Minibinder variants against an alpha/beta hydrolase from Eubacterium ventriosum

Phe15 of the target, an alpha/beta hydrolase family protein from Eubacterium ventriosum, offers a binder both an aromatic ring to pack against and a strand backbone to pair with. All structures and binding outcomes described here are computational predictions, not measurements.

Target sequence: MAAKNNFPIEKLVLFYPALCIPDDARAGKMMMAKFDPQNVPDTFRCGLMKLGCCYAMDVMQMDAFAEIKNYAGRVCIVHGTKDKIVDVSYAKRAAEAYKSTMPIGMQDSKRVQLHFIDGGGHMFSKKHDVIAMKLLKEFAAKHE

Starting binder, 63 residues: RVRIRPSPVAHLGTIAILINDRDPDDVLVATQIGSRRLRVERARADDDDDDELRRAIRDVAAS

This is the structural model for those sequences.
Amino acid sequence: MAAKNNFPIEKLVLFYPALCIPDDARAGKMMMAKFDPQNVPDTFRCGLMKLGCCYAMDVMQMDAFAEIKNYAGRVCIVHGTKDKIVDVSYAKRAAEAYKSTMPIGMQDSKRVQLHFIDGGGHMFSKKHDVIAMKLLKEFAAKHE
Amino acid sequence: RVRIRPSPVAHLGTIAILINDRDPDDVLVATQIGSRRLRVERARADDDDDDELRRAIRDVAAS
């Protein structure tokens, strides 16, 4: 299995990470879908997408911020300030979670970078996409 | 353990870009579809041409 052995990861970029999903599911919502969190139907629709009850039940039990701490490399988070799907507070919480598990000797600025795109929504428009690509490439090349 | 697994940061609408430490222009673009499915596309992120990477991001986001 060559792909995983030939793809070592030390840098990760996240665009508008949806860390809100476990909280939303516990409140009985998944994007536009609503359900009783104590009686999850076998399937439900989220726009054109059909989700199984196993997905909702799995994420309800998830501590997303504990899970992201398991990644030990460097992270770059890019999030739009007008994101109506995932509030920017989740990006801030993610950055703090990553900092709480820094490898010994790593500086704060190397563990996690947090970038806000002013006026950006959940799906970056073409102009915001240009900004996100620049941040990604600068992060990918960092330390060279 | 050397496997890519779904994570909460790659849930609906999240785009994760995994950068190959041995070749920073070589990336995996991923999003999670449901609790057990991961849509992944490999792309080049060359310094002077973003088109392949932008297409990969759009393709995984549209799934």

In the starting design, Ile15, Ile17 and Ile19 of the binder's first strand form backbone hydrogen bonds with target Phe15, Val13 and Lys11, respectively. The preceding binder loop reaches target Leu14, Ile21 and Ile68, while the binder's helix lies against target Met133 and Leu136. Mutations always refer to the binder, and each variant is built on and compared with the running best, initially the starting design.

1. The variant carrying R3A and I15Q is predicted to bind worse. Binder loop position 3 hardly meets the target with either side chain. Gln15 keeps the strand pairing and the packing against target Phe15 and Tyr16, so no lost contact explains the result. A polar amide may suit this aromatic surface less well than isoleucine.

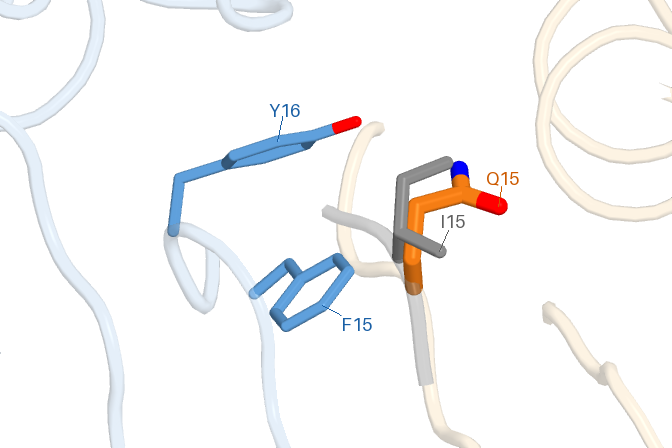
Close-up of I15Q beside target Phe15 and Tyr16, with the old side chain gray, the new one orange and target residues blue. These views use one predicted model apiece and draw its polar contacts as dashes; the description keeps to bonds found in a majority of the models.

2. With H11W, I15Y and Q32V, computed binding goes down. In the binder loop, His11 packs on target Ile21 and hydrogen-bonds to Tyr55, whereas Trp11 reaches only Val59. Binder Tyr15 retains its backbone pairing but stops packing on target Phe15, and position 32 has no steady contact. Binder Thr14 also loses its hydrogen bond to target Ala18, suggesting that the larger rings unsettle this stretch.

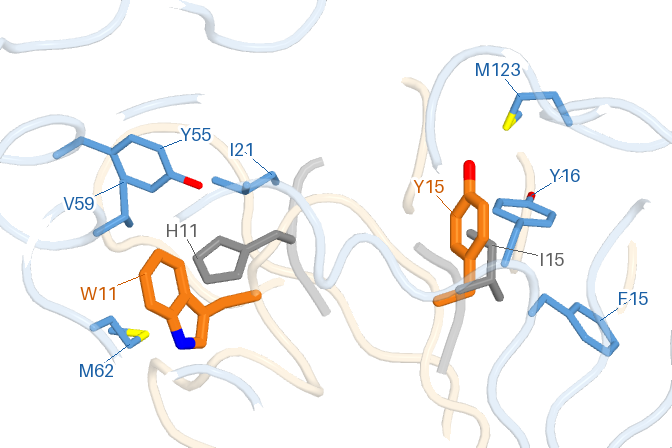
H11W and I15Y near target Phe15, Tyr16, Ile21, Tyr55 and Val59.

3. H11F, R42V and L53K together rank far worse. The binder has no reliable placement, so new contacts cannot be read. Besides changing loop residue 11, the variant removes a strand arginine that rests on target Phe7 and puts a charge where helix residue Leu53 meets target Met133 and Leu136. Either could be costly.

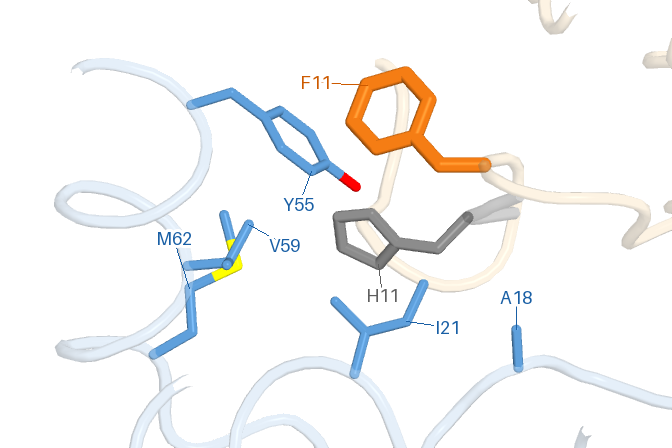
H11F with target Ala18, Ile21, Tyr55, Val59 and Met62.

4. The modelled interaction gets much weaker with V9M, I19H and S35R, and the binder's position becomes uncertain. Binder Val9 normally packs among target Leu14, Leu19 and Ile68, while loop residue Ser35 is peripheral. Binder Ile19 lies against target Lys11, Phe139 and Ala140, a largely nonpolar setting that may accommodate histidine poorly.

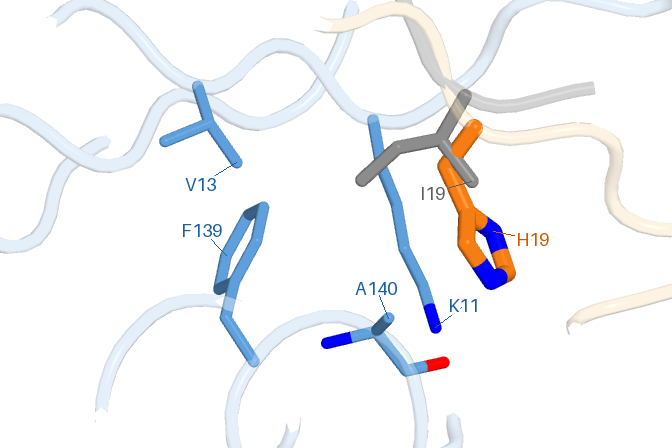
I19H beside target Lys11, Val13, Phe139 and Ala140.

5. P24L with L28G is predicted to bind far worse, and no dependable complex emerges. Binder loop residue Pro24 only grazes target Ala140, but Leu28, on the second strand, packs against target Phe7. Glycine removes that side chain, and both mutations add backbone freedom that could destabilize the binder.

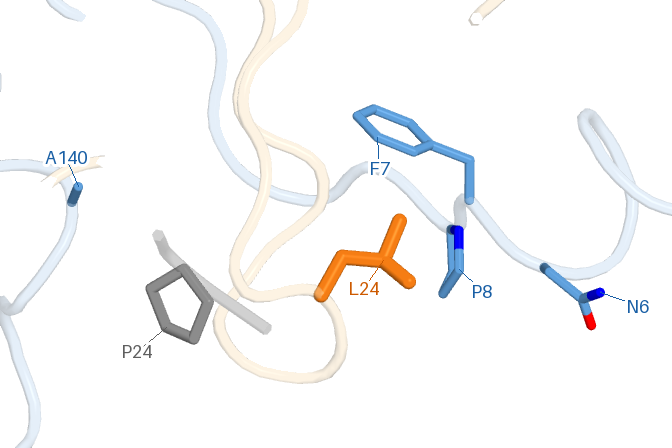
P24L laid onto the earlier design's pose, near target Asn6, Phe7, Pro8 and Ala140.

6. D21A and A45I raise computed binding, and this variant becomes the running best. Binder loop residue Ala21 keeps the backbone hydrogen bond to target Pro8 without placing a negative charge beside Glu10. In another loop, Ile45 packs on target Leu136 and Lys137, where alanine made little contact. Reduced repulsion and added packing plausibly outweigh the loss of backbone hydrogen bonds from binder Asp46 and Asp47 to target Lys137.

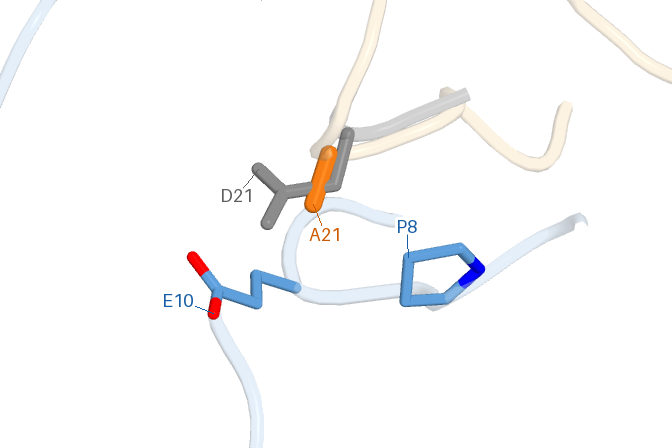
D21A next to target Pro8 and Glu10.

7. The G34S and L53F variant ranks worse. Binder loop position 34 remains on the fringe of target Tyr55. Phe53 touches the same target residues as leucine, Met133 and Leu136, but binder Ile45 and Arg54 lose packing nearby. The rigid ring may fit less snugly against this helix.

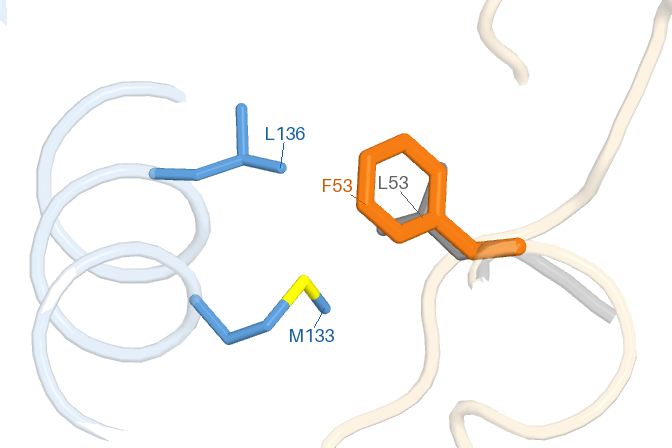
L53F against target Met133 and Leu136.

8. Combining H11F, L12P and G13F strengthens the modelled interaction, and all three are carried forward. The binder shifts, and its loop engages the target differently. His11 has no steady contact in the preceding design, whereas Phe11 packs among target Leu14, Leu19 and Ile68. Binder Pro12 gives up leucine's contact with target Met31, but Phe13 now covers Met31 and Ile21, and its backbone hydrogen-bonds to His122. The rings suit these hydrophobic patches, and proline may hold them in place. H11F also appears in variant 3, so its value probably depends on the accompanying mutations.

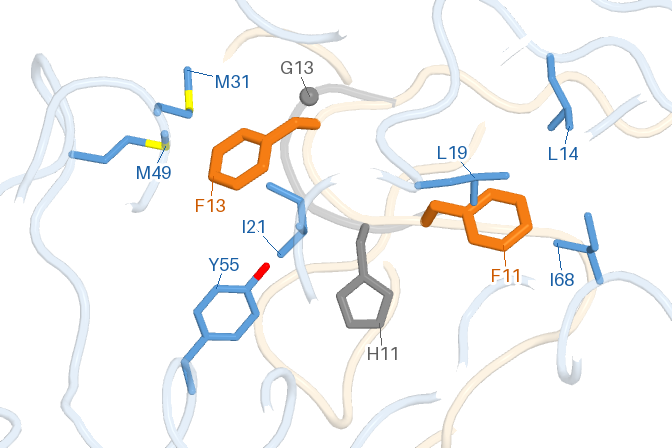
G13F and H11F among target Leu14, Leu19, Ile21, Met31 and Ile68.

9. A21D and I45A, which restore the starting residues, lower computed binding. Binder Asp21 again sits near the like charge of target Glu10, and Ala45 loses the packing on target Leu136 and Lys137. This supports the reading of variant 6 without separating the two positions.

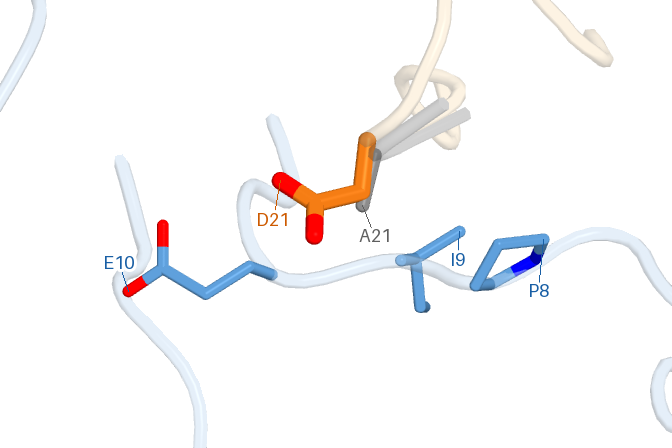
A21D beside target Pro8, Ile9 and Glu10.

10. With V9H, G34W and D46Y, the binder is predicted to bind worse. All three loop residues make new contacts: His9 hydrogen-bonds to target Tyr98, Trp34 spreads over a patch including Met30, Met31 and Tyr55, and Tyr46 packs on Lys137. However, binder Phe11 leaves target Leu14 and Ile68, which may cost more than the additions provide.

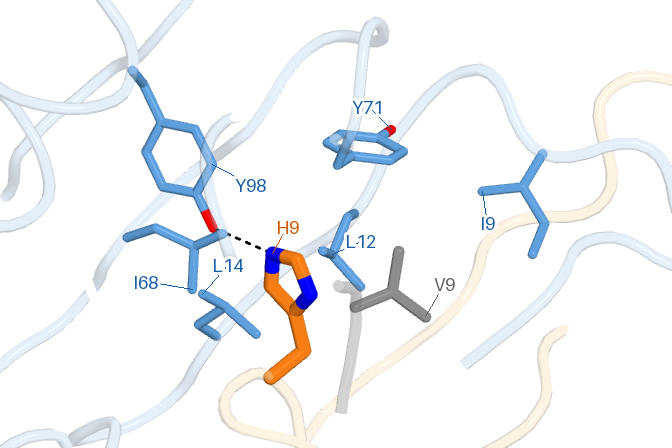
V9H with target Leu12, Ile68, Tyr71 and Tyr98.

11. S7D and P8I leave computed binding about the same and are not retained. Binder Asp7, like the serine it replaces, has little hold on the target. Binder Ile8 exchanges proline's contacts with target Asn70 and Tyr71 for Leu12, while Phe11 moves toward target Ala18, Met62 and Ala64. The loop seems to trade comparable contacts.

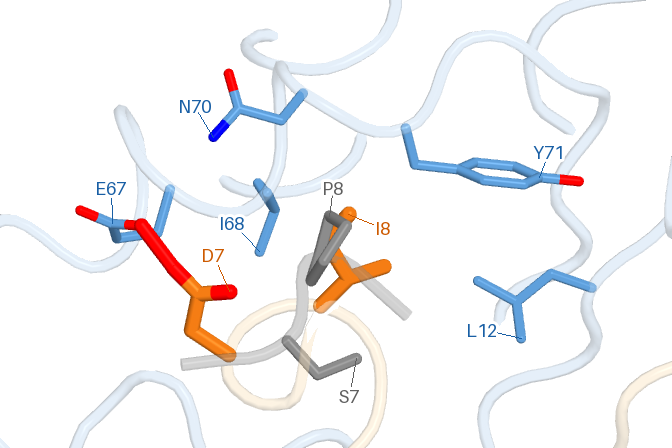
P8I and S7D near target Leu12, Glu67, Ile68, Asn70 and Tyr71.

12. The variant with I19M, L53A and A61P ranks far worse. Binder Met19 keeps its strand pairing and reaches further, to target Val13, Leu136 and Phe139. On the binder helix, however, Ala53 largely withdraws from target Met133 and Leu136, and Pro61 loses Met123. The binder shifts, perhaps because its helix is less well anchored.

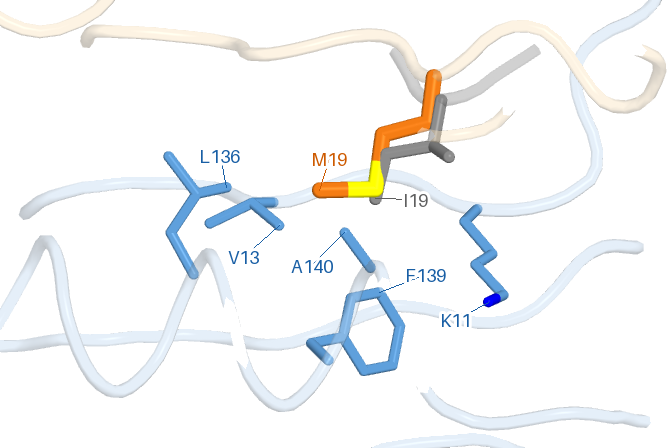
I19M among target Lys11, Val13, Leu136, Phe139 and Ala140.

13. Computed binding drops sharply with G34R, D50L and L53A. Binder Arg34 gains a hydrogen bond to the backbone of target Lys50. On the binder helix, Leu50 still touches target Met133 but cannot form aspartate's salt bridge with Lys137, and Ala53 has no steady contact. The binder moves again, consistent with a loosened helix.

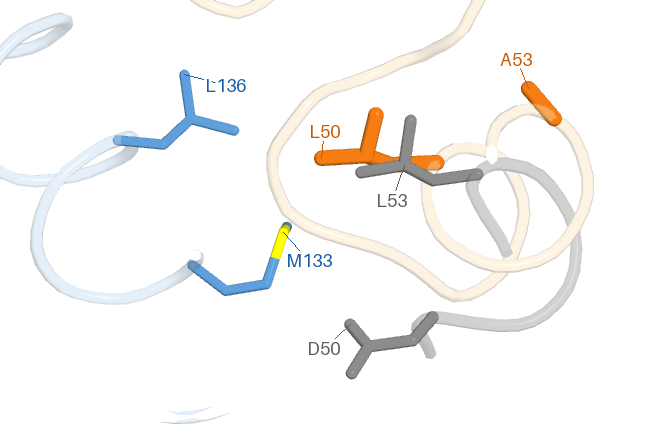
D50L and L53A near target Met133 and Leu136, with the old binder laid onto the new pose.

14. P12G and I45E make the modelled interaction much weaker. Binder Pro12 has little direct contact to lose, so glycine may act by relaxing the loop. Binder Glu45 still touches target Lys137, but forms no salt bridge and gives up isoleucine's packing on Leu136. The binder is displaced, and its Pro8 and Val9 lose contacts.

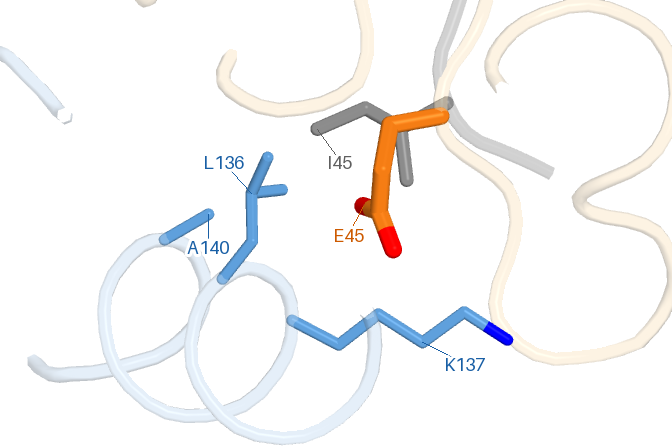
I45E beside target Leu136, Lys137 and Ala140.

15. T14D, I19V and D26V rank worse. Binder Asp14 preserves the hydrogen bond to target Ala18, Val19 keeps isoleucine's partners, and strand residue Val26 gains packing on target Phe7. These local contacts do not explain the decline, although binder Pro8, Val9 and Phe11 each lose some packing.

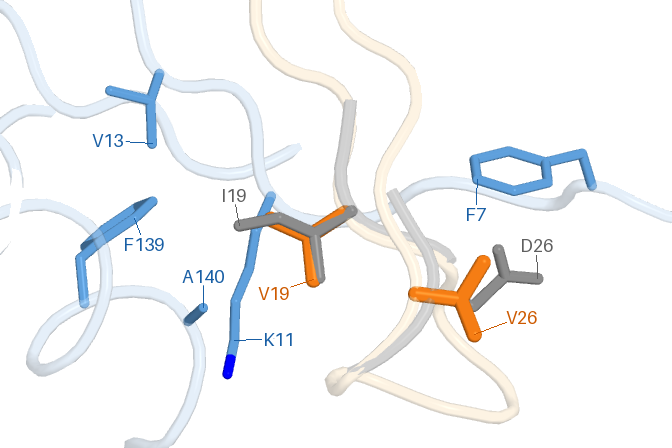
I19V and D26V with target Phe7, Lys11, Val13, Phe139 and Ala140.

16. With S35R and E52D, predicted binding is essentially unchanged, and the running best stands. Binder Arg35 forms a salt bridge with target Asp58 that serine cannot make, while helix position 52 stays off the interface. Binder Ala61 loses target Met123. The new ion pair may be too exposed to add much.

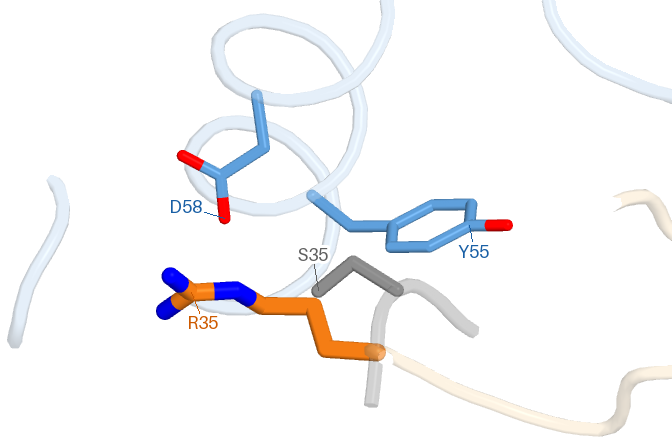
S35R near target Tyr55 and Asp58.

17. P8I with S35R ranks about level with the running best and is not kept. Binder Arg35 again pairs with target Asp58, and Ile8 packs on target Leu12 and Tyr71 while losing Asn70. Binder Val9 loses those same Leu12 and Tyr71 contacts, suggesting that packing is merely redistributed.

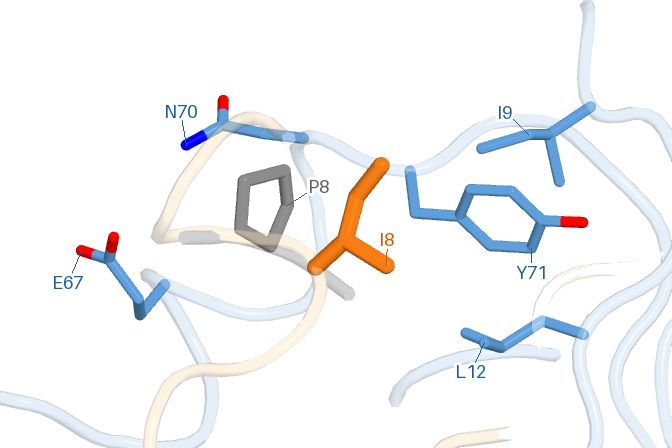
P8I near target Ile9, Leu12, Glu67, Asn70 and Tyr71.

18. A21S, G34A and S63W are predicted to bind far worse, with no trustworthy placement of the binder. Serine adds a hydroxyl where binder Ala21 packs on target Pro8, Ile9 and Glu10. Binder Gly34 and the terminal Ser63 make little or no contact, so the interface does not explain the size of the drop.

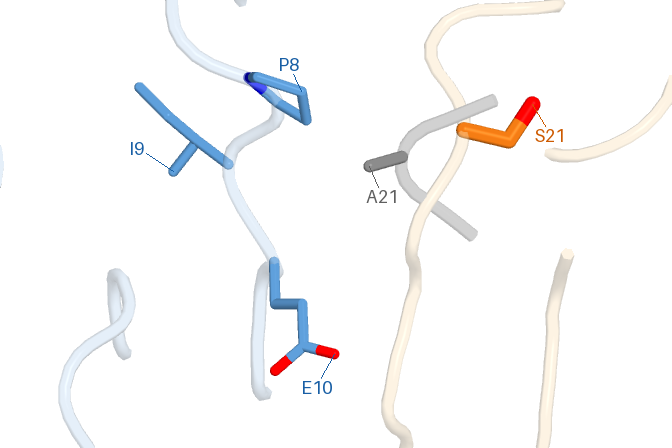
A21S beside target Pro8, Ile9 and Glu10.

The overall best is variant 8, which carries H11F, L12P, G13F, D21A and A45I. It ranks far better than the starting design, and its interface is predicted with confidence.

Final binder: RVRIRPSPVAFPFTIAILINARDPDDVLVATQIGSRRLRVERARIDDDDDDELRRAIRDVAAS

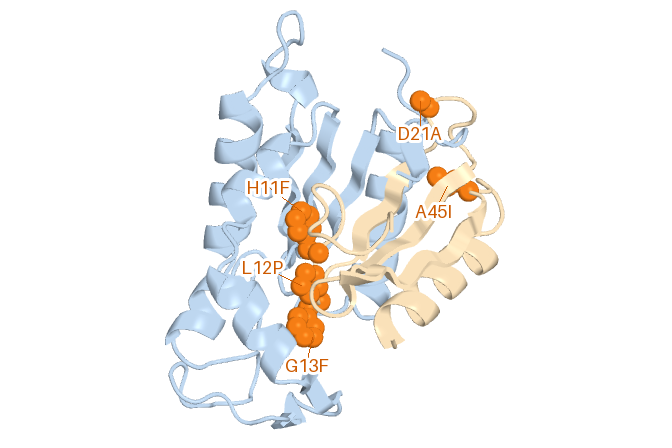
The final complex, with the target pale blue, the binder pale orange and side chains that differ from the start as orange spheres.

Because mutations were made in groups, preferences at single positions remain inferences. The predictions favor a binder strand with isoleucines at 15, 17 and 19, paired with target Phe15, Val13 and Lys11. Ahead of it, they favor a firm loop with Pro12 between two aromatic residues: Phe11 against target Leu14, Leu19 and Ile68, and Phe13 against target Ile21 and Met31. Binder position 21 appears best small and uncharged beside target Glu10, with Leu28 and Arg42 retained against target Phe7.

Along the target helix, the predictions favor aliphatic side chains at binder positions 45 and 53, covering target Leu136 and Met133. These are flanked by salt bridges from binder Asp50 to target Lys137 and from binder Arg54 to target Asp129. They disfavor variants that put polar residues into these hydrophobic contacts, shrink or enlarge binder Leu53, or introduce glycine at 12 or 28. Extra peripheral contacts from binder positions 34 and 35 bring no computed gain in the combinations tried.